Side-chain changes in a minibinder against a SnoaL-like domain-containing protein

The target is a SnoaL-like domain-containing protein, with the sequence: MDGFCIESADQIRELWSKTYNTEGKPDWSHILPYYDDNILFKDTIQEIRGIEEFKKMTERLAERSKELKMAVLRVIKEDNVVFVEWEMTILFKKTRTSVIYGASRLSISEGGKIIEQRDYYDLWGDIFDNIPSFRKPYRRFMRKHFG

The starting minibinder has the sequence: SEEYIRNLVQQLKFRLEDYGLTSRPSIQFAAKFVYRVLKSEFGDDPDILNLFKRETRRVFGSEDFEEDFFDR

Modelled complex:
Amino acid sequence: MDGFCIESADQIRELWSKTYNTEGKPDWSHILPYYDDNILFKDTIQEIRGIEEFKKMTERLAERSKELKMAVLRVIKEDNVVFVEWEMTILFKKTRTSVIYGASRLSISEGGKIIEQRDYYDLWGDIFDNIPSFRKPYRRFMRKHFG
Amino acid sequence: SEEYIRNLVQQLKFRLEDYGLTSRPSIQFAAKFVYRVLKSEFGDDPDILNLFKRETRRVFGSEDFEEDFFDR
Repeated sequence: MDGFCIESADQIRELWSKTYNTEGKPDWSHILPYYDDNILFKDTIQEIRGIEEFKKMTERLAERSKELKMAVLRVIKEDNVVFVEWEMTILFKKTRTSVIYGASRLSISEGGKIIEQRDYYDLWGDIFDNIPSFRKPYRRFMRKHFG
Repeated sequence: SEEYIRNLVQQLKFRLEDYGLTSRPSIQFAAKFVYRVLKSEFGDDPDILNLFKRETRRVFGSEDFEEDFFDR
């Protein structure tokens, strides 16, 4: 058992609040030691198993990004489950600044490591809402045909 | 306008790339969805819809968007 053990919601709030380095570039290096080597990660795009593939995923996002800011809205821990509600502002290299609202569900092992993570966000909404001058047509369409 | 459609398609491409959604099914789904939004917003305006089809084929490649793809 090393010193990287999740015991409280406040630890998660602190860790998630700074997912960027002093230059503003995305940087998860301070969080990675809290992950189990066999981490299972899932979001709306993909499922990844193992710390090495998880690190590669974070590197791909960092490579596509110039700056990131994280606003942690709420953190709730009950037993070994943590929910983190967040709003991520990210400047991608090819597009404008995007604001992505989401949540993460974490499972914590008895050793205090994150062994499962599922991220929830509106993938297509985030893509279409942030195309210049397209948000209103997109939202009118959604309301008309699905609302 | 022509500038609106060009920018729309270029931004769609960049956002798909930013999210890693660069497979043929992802591109086809996103492009057809945008087409349907445009059709709903502008009706069957052939200038808008044909410009979108042309620009999409130019930006993503014609082989992914056969002649009747958007209307199927």

All structures and effects on binding described here are computed predictions, not measurements.

The first round makes three changes to the binder: Tyr19→Arg, Ser40→Phe and Phe65→Pro. Tyr19, in helix 1, lies against target Phe92, Ile100, Leu123 and Ile127; Ser40, in helix 2, touches target Phe141; and the loop residue Phe65 has no lasting contact. Predicted binding is essentially unchanged, so the starting design remains the baseline. Phe40 adds target Arg140, Lys144 and His145, but Arg19 keeps only Phe92 and Ile127, and binder Arg15 leaves Ile127. Gains and losses may cancel.

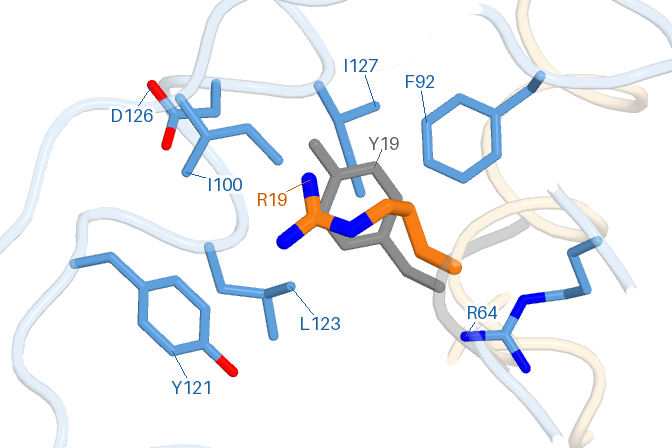
Tyr19→Arg near target Phe92, Ile100, Leu123 and Ile127, with the old side chain gray, the new one orange and target residues blue. Dashes in these pictures mark polar contacts in a single prediction; the text counts only contacts that most of the models share.

Round 2 pairs Ser40→Phe, beside target Phe141, with Glu3→Ala, which replaces a helix 1 residue outside the interface. Predicted affinity stays about level, and neither change is kept. The new ring again spans target Arg140, Phe141, Lys144 and His145, but this broader contact is apparently not enough here.

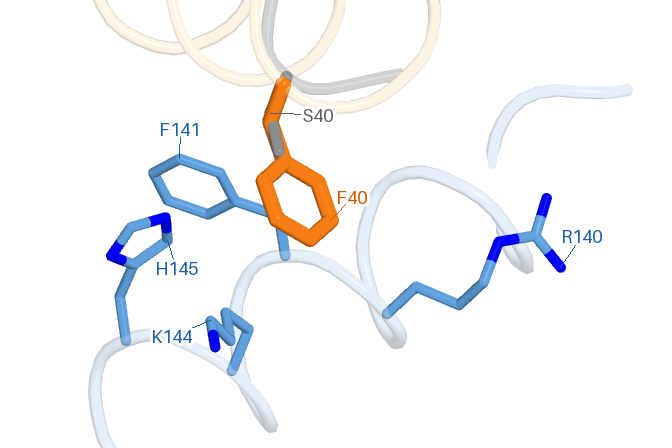
Ser40→Phe with target Arg140, Phe141, Lys144 and His145.

Round 3 combines Arg15→Ala with Tyr19→Arg and Ser40→Phe. Arg15, one helical turn from Tyr19, hydrogen-bonds to target Ser98 and the Ile127 backbone, and touches Ile127 and Asn130. The combination is predicted to boost binding, and all three changes enter the baseline. Ala15 only grazes the target, Arg19 takes over the bond to Ser98, and binder Asp18 gains hydrogen bonds to the backbone of target Lys94 and Thr95. Comparison with round 1 suggests that Arg19 benefits from losing a bulky, like-charged neighbor, although that round also carried Pro65.

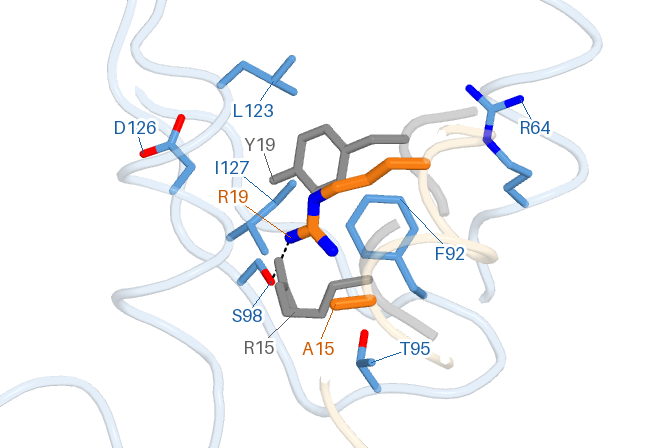
Tyr19→Arg and Arg15→Ala near target Phe92, Thr95, Ser98 and Ile127.

Round 4 tests Glu17→Phe, Arg19→Gln and Phe33→Met. Glu17 forms a salt bridge with target Lys94, Arg19 reaches Phe92, Ser98 and Ile127, and Phe33, in helix 2, nestles among target Phe128, Tyr138, Phe141 and Met142. The variant underperforms in silico and is discarded. The salt bridge disappears, Gln19 retains only Ile127, and Met33 loses Tyr138 and Met142. Each change gives up contacts, so any could contribute.

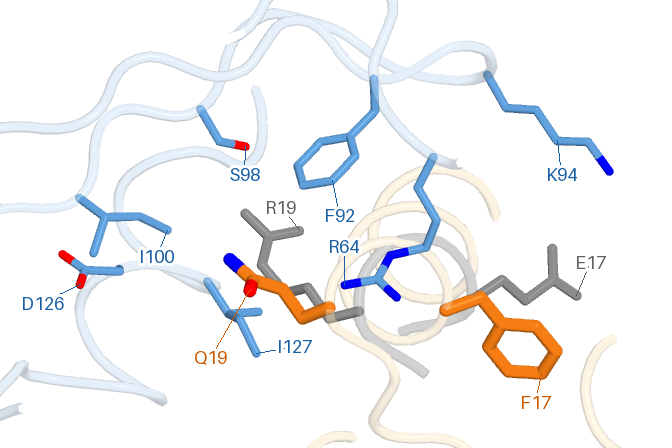
Arg19→Gln and Glu17→Phe near target Phe92, Lys94, Ser98 and Ile127.

In round 5, Glu17→Trp, Arg36→Trp and Glu41→Phe replace charged residues with aromatic ones. Glu17 and Glu41 pair with target Lys94 and Arg140, respectively, while Arg36 rests on target Phe141. Predicted affinity is much lower. Both tryptophans merely brush the target, and Phe41 touches Pro137 and Arg140 without supplying a charge. The rings probably offer too little in exchange for the lost salt bridges.

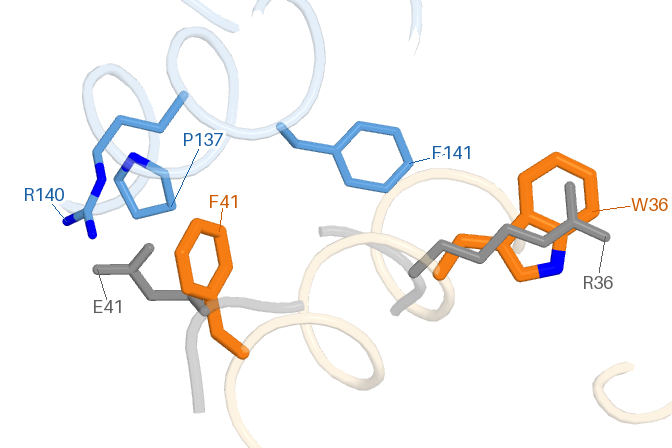
Glu41→Phe and Arg36→Trp with target Pro137, Arg140 and Phe141.

Round 6 introduces Leu8→Asp, Leu21→Tyr and Glu41→Trp. Leu8 contacts target Phe134, Leu21 reaches from the loop after helix 1 to target Leu123 and Trp124, and Glu41 pairs with target Arg140. Together they are computed to be unfavorable. Asp8 puts a charge against the nonpolar target Ile131, Tyr21 trades Trp124 for Ile127, and Trp41 cannot form the salt bridge. Binder Leu16 also loses Trp124, so poorer hydrophobic packing may share the blame.

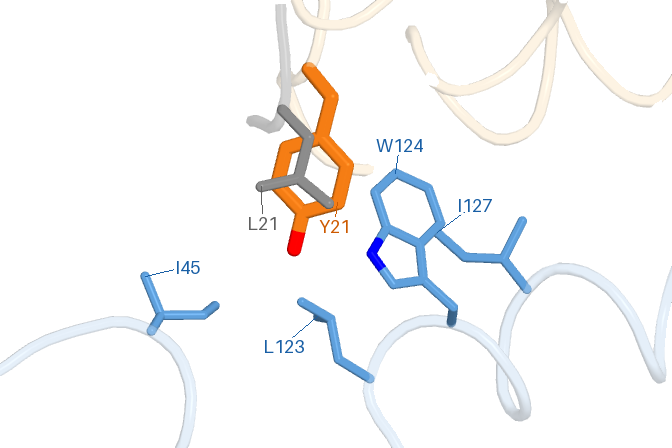
Leu21→Tyr with target Ile45, Leu123, Trp124 and Ile127.

Round 7 applies Leu8→Met, next to target Phe134, and Arg19→Met, at the residue hydrogen-bonded to target Ser98. Predicted binding is reduced. Met8 keeps Phe134 and adds Ser133, while Met19 lies against target Phe92, Ile100 and Ile127. Methionine mimics the aliphatic stem of arginine but not its polar tip, and the missing Ser98 bond is a plausible cost, as is the bond that binder Asp18 loses to the target Lys94 backbone.

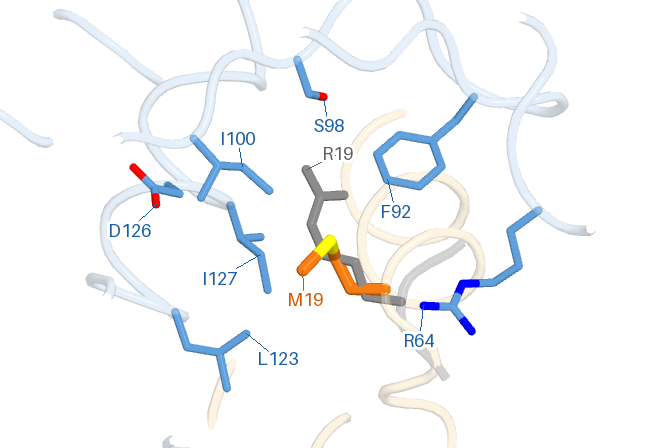
Arg19→Met near target Phe92, Ser98, Ile100 and Ile127.

The changes in round 8 are Phe14→Gln, Glu17→Leu and Ala30→Trp. Phe14 and Glu17 both engage target Lys94, through packing and charge respectively, and Ala30 faces target Trp124 from helix 2. This set is predicted to diminish binding. Trp30 extends to target Ile127 and Phe128, but neither Gln14 nor Leu17 holds Lys94, and binder Asp18 loses hydrogen bonds to target Arg64 and Lys94. The looser grip on the Lys94 loop may outweigh the added packing.

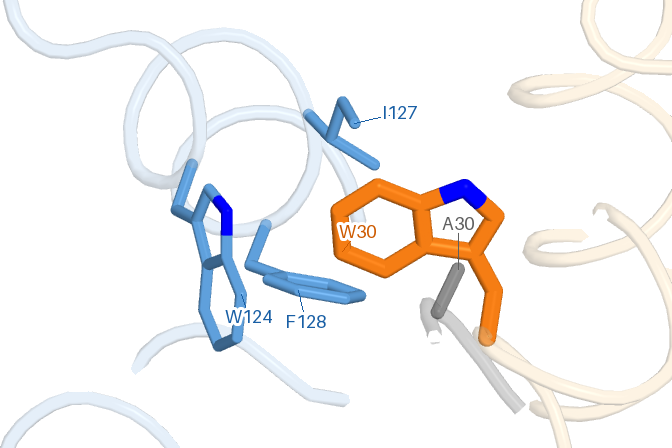
Ala30→Trp with target Trp124, Ile127 and Phe128.

Round 9 examines Leu16→His and Asp18→Glu, both in helix 1. Leu16 leans on target Trp124, while Asp18 touches target Phe92 and hydrogen-bonds to Arg64, Lys94 and Thr95. The pair underperforms badly in silico. His16 makes no stable contact, and Glu18 gains a salt bridge with target Arg96 but gives up the bonds to Lys94 and Thr95. An extra methylene probably carries the carboxylate past the groups that aspartate fits, although the loss at position 16 may matter as much.

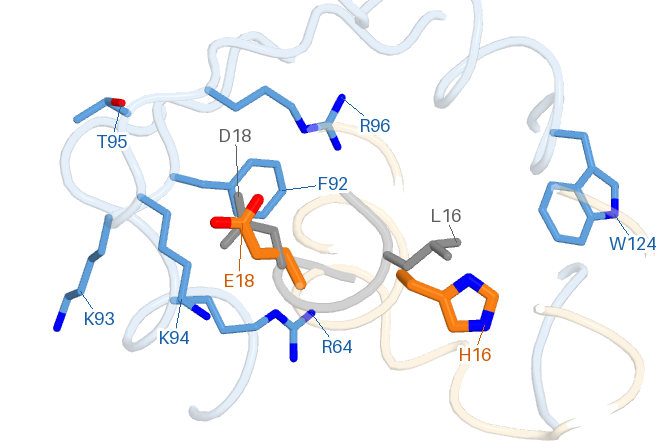
Asp18→Glu and Leu16→His near target Lys94, Thr95, Arg96 and Trp124.

Round 10 turns to Glu2→Leu and Ser26→Asn. Glu2, at the start of helix 1, has no regular partner on the target, and Ser26, in helix 2, only skims target Trp124. Predicted affinity is higher, and both changes join the baseline. Leu2 stays clear of the target and Asn26 still only skims Trp124, so their contacts do not explain the gain.

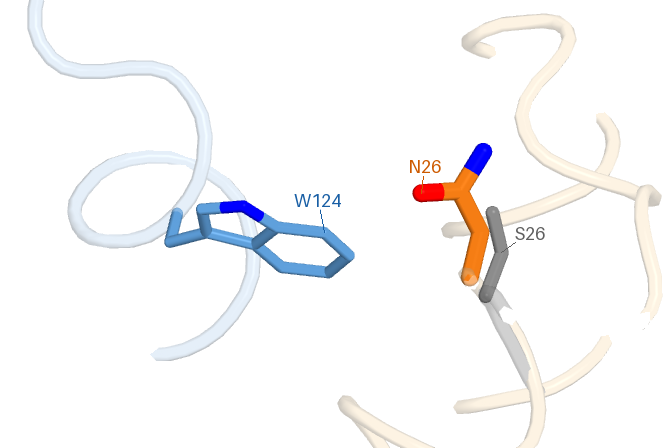
Ser26→Asn beside target Trp124.

Round 11 comprises Leu8→Phe, Gly20→Thr and Glu41→Asp. Leu8 sits on target Phe134, the loop residue Gly20 lightly touches target Arg64, and Glu41 meets target Pro137 and Arg140. Predicted binding is sharply reduced. Yet Phe8 adds target Ile131, Thr20 presses on Arg64, and Asp41 preserves the salt bridge, so these contacts give no obvious cause. One possibility is that the loop needs a backbone conformation easily adopted only by glycine.

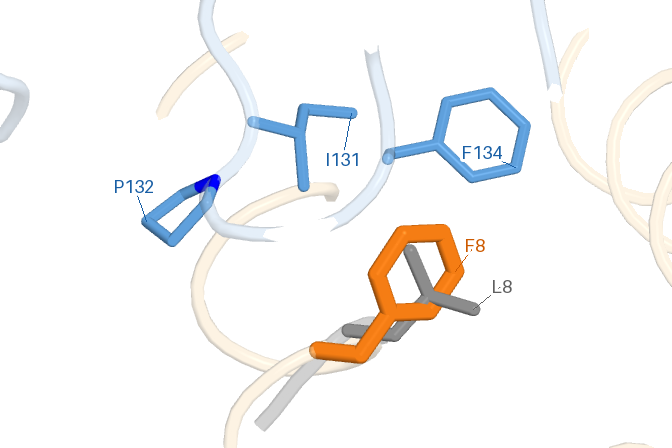
Leu8→Phe with target Ile131, Pro132 and Phe134.

Round 12 enlarges three side chains through Leu16→Tyr, Phe29→Tyr and Phe40→Trp. Leu16 and Phe29 both contact target Trp124, and Phe40 covers target Arg140, Phe141, Lys144 and His145. The result is computed to be strongly unfavorable. Trp40 keeps those partners and adds a hydrogen bond to His145, and Tyr29 stays on Trp124. However, Tyr16 shifts to target Ile127, and binder Leu21 and Ala30 both lose Trp124, suggesting that the cluster around this tryptophan is disturbed.

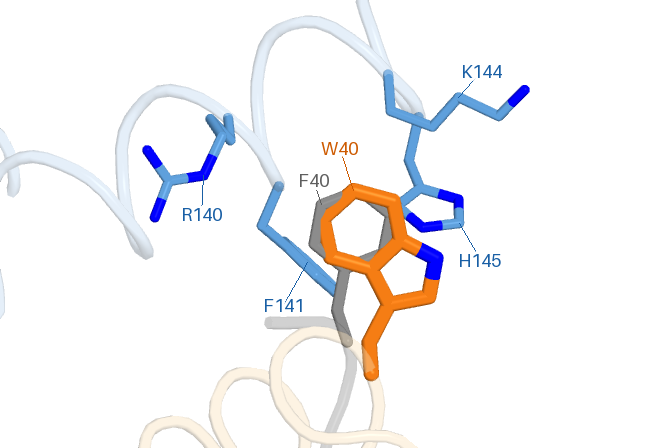
Phe40→Trp with target Arg140, Phe141, Lys144 and His145.

In round 13, Arg19→Tyr restores the original residue and Phe40→Asp replaces the ring beside target Phe141. In the current baseline, Arg19 forms a salt bridge with target Asp126 as well as its bond to Ser98. The variant underperforms in silico. Tyr19 recovers target Ile100 and Leu123 but makes neither polar interaction. Asp40 pairs with target Lys144 and hydrogen-bonds to His145, while losing Arg140. These new bonds seemingly fail to offset the losses, though the two changes cannot be separated.

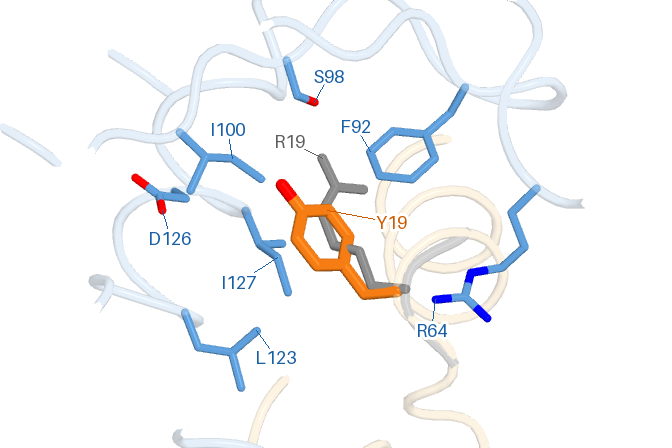
Arg19→Tyr near target Phe92, Ser98, Ile100, Leu123, Asp126 and Ile127.

Round 14 brings together Gly20→Leu, Leu21→Ile and Ala30→Val. Gly20 lies near target Arg64, Leu21 fits against target Ile45, Leu123 and Trp124, and Ala30 abuts Trp124. Predicted affinity is far lower. Leu20 contacts Arg64 and Val30 adds target Phe128, but Ile21 loses the leucine's partners and only grazes Ile127. Branching closer to the backbone may spoil the fit at position 21, and the loop may again miss its glycine.

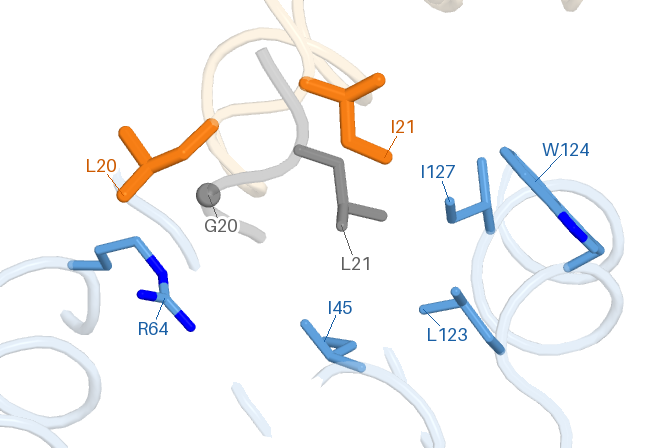
Leu21→Ile and Gly20→Leu near target Ile45, Arg64, Leu123 and Trp124.

Round 15 tests Gln11→Arg, Asp18→Trp and Val34→Leu. Gln11 touches target Pro132, Asp18 bonds to the target loop at Lys94 and Thr95, and Val34 sits against target Phe128 and Phe134. These changes are predicted to diminish binding severely. The complex has no reliable modelled arrangement, so new contacts cannot be assigned. A bulky indole is unlikely to reproduce the aspartate's hydrogen bonds, but the other changes may also contribute.

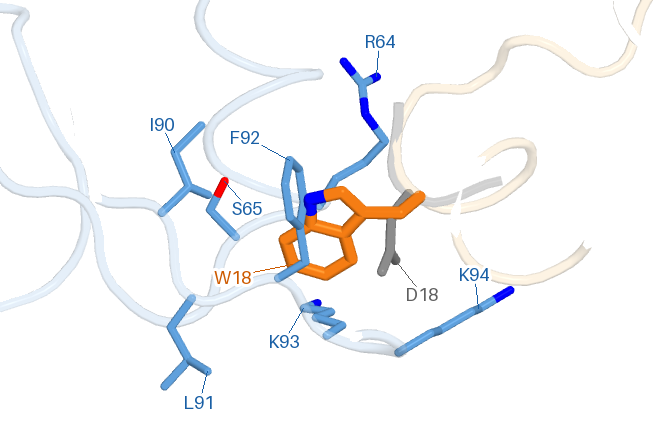
Asp18→Trp, with the variant overlaid on the baseline's pose, near target Arg64, Phe92, Lys93 and Lys94.

Round 16 makes Arg36→Leu and Phe40→Tyr, at helix 2 positions that both touch target Phe141. Predicted binding is about the same, and the baseline stands. Leu36 keeps Phe141, and Tyr40 covers the same target residues as phenylalanine. Position 36 thus appears not to need its charge, and position 40 seems to have room for a hydroxyl.

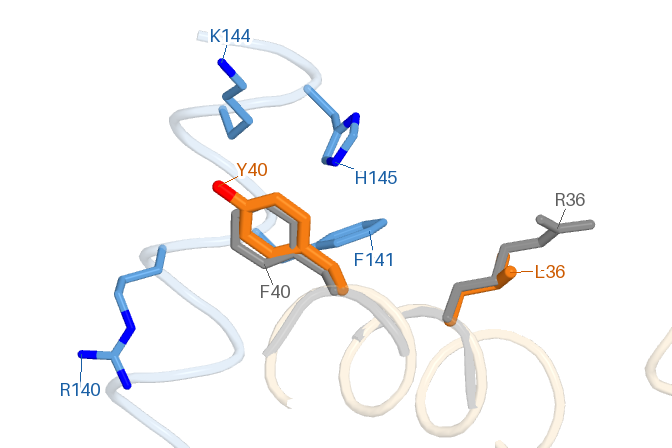
Phe40→Tyr and Arg36→Leu with target Arg140, Phe141, Lys144 and His145.

Round 17 shrinks three side chains with Phe14→Asp, Leu16→Thr and Phe29→Val. Phe14 lies along target Lys94, while Leu16 and Phe29 meet target Trp124. The set is computed to be highly unfavorable. Asp14 still touches Lys94, without forming a salt bridge, and neither Thr16 nor Val29 reaches the target. Uncovering Trp124 is a likely cost, consistent with the other variants that replace Leu16.

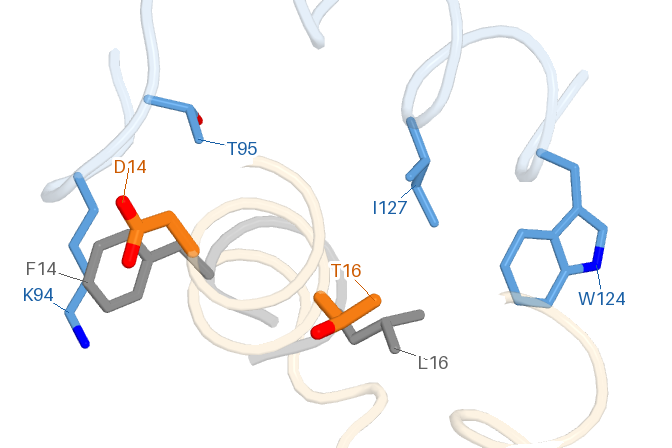
Phe14→Asp and Leu16→Thr near target Lys94, Thr95, Trp124 and Ile127.

Round 18 combines Asp18→Ser and Arg19→Val, at neighboring residues that together bond to target Arg64, Lys94, Thr95, Ser98 and Asp126. Predicted binding is greatly reduced. Ser18 touches only target Phe92, Val19 only Leu123 and Ile127, and binder Glu17 loses its salt bridge with Lys94. The shorter, uncharged side chains apparently cannot sustain this polar network.

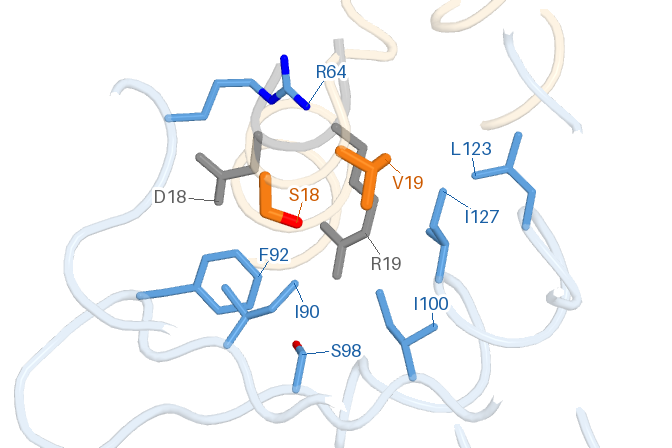
Arg19→Val and Asp18→Ser near target Arg64, Phe92, Ser98, Leu123 and Ile127.

The best design overall is the baseline from round 10, which carries Glu2→Leu, Arg15→Ala, Tyr19→Arg, Ser26→Asn and Ser40→Phe. It far outperforms the starting design in silico, and its interface is modelled with confidence.

Its sequence is: SLEYIRNLVQQLKFALEDRGLTSRPNIQFAAKFVYRVLKFEFGDDPDILNLFKRETRRVFGSEDFEEDFFDR

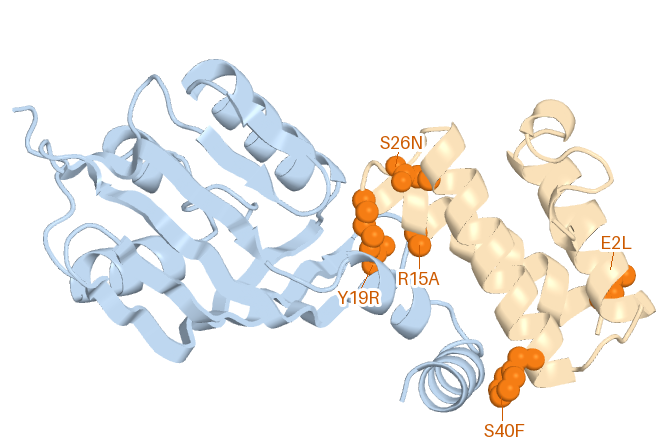
The final complex, with the target pale blue, the binder pale orange and the side chains that differ from the start as orange spheres.

The predictions favor a binder with closely fitted polar groups beside a broad hydrophobic face, although changes were always tested in groups and individual preferences are inferred. At the end of helix 1, they favor glutamate at position 17 for target Lys94, aspartate at 18 for the Lys94–Thr95 loop, and arginine at 19 for Ser98 and Asp126, accompanied by a small residue at 15 and glycine at 20. Target Trp124 is best served by binder Leu16, Leu21, Phe29 and Ala30. Binder Leu8 and Leu12 cover target Phe134 and Ile131, while Phe33, Val34 and Val37 supply nonpolar packing across target Phe128, Phe134 and Phe141. Further along helix 2, position 40 suits phenylalanine or tyrosine, position 36 accepts arginine or leucine, and Glu41 complements target Arg140.

The predictions argue against trading the salt-bridging glutamates for hydrophobic residues, resizing Asp18, removing the charge of Arg19 once position 15 is small, or altering the loop and the leucines around target Trp124. Larger side chains and extra contacts do not by themselves raise predicted affinity for this target.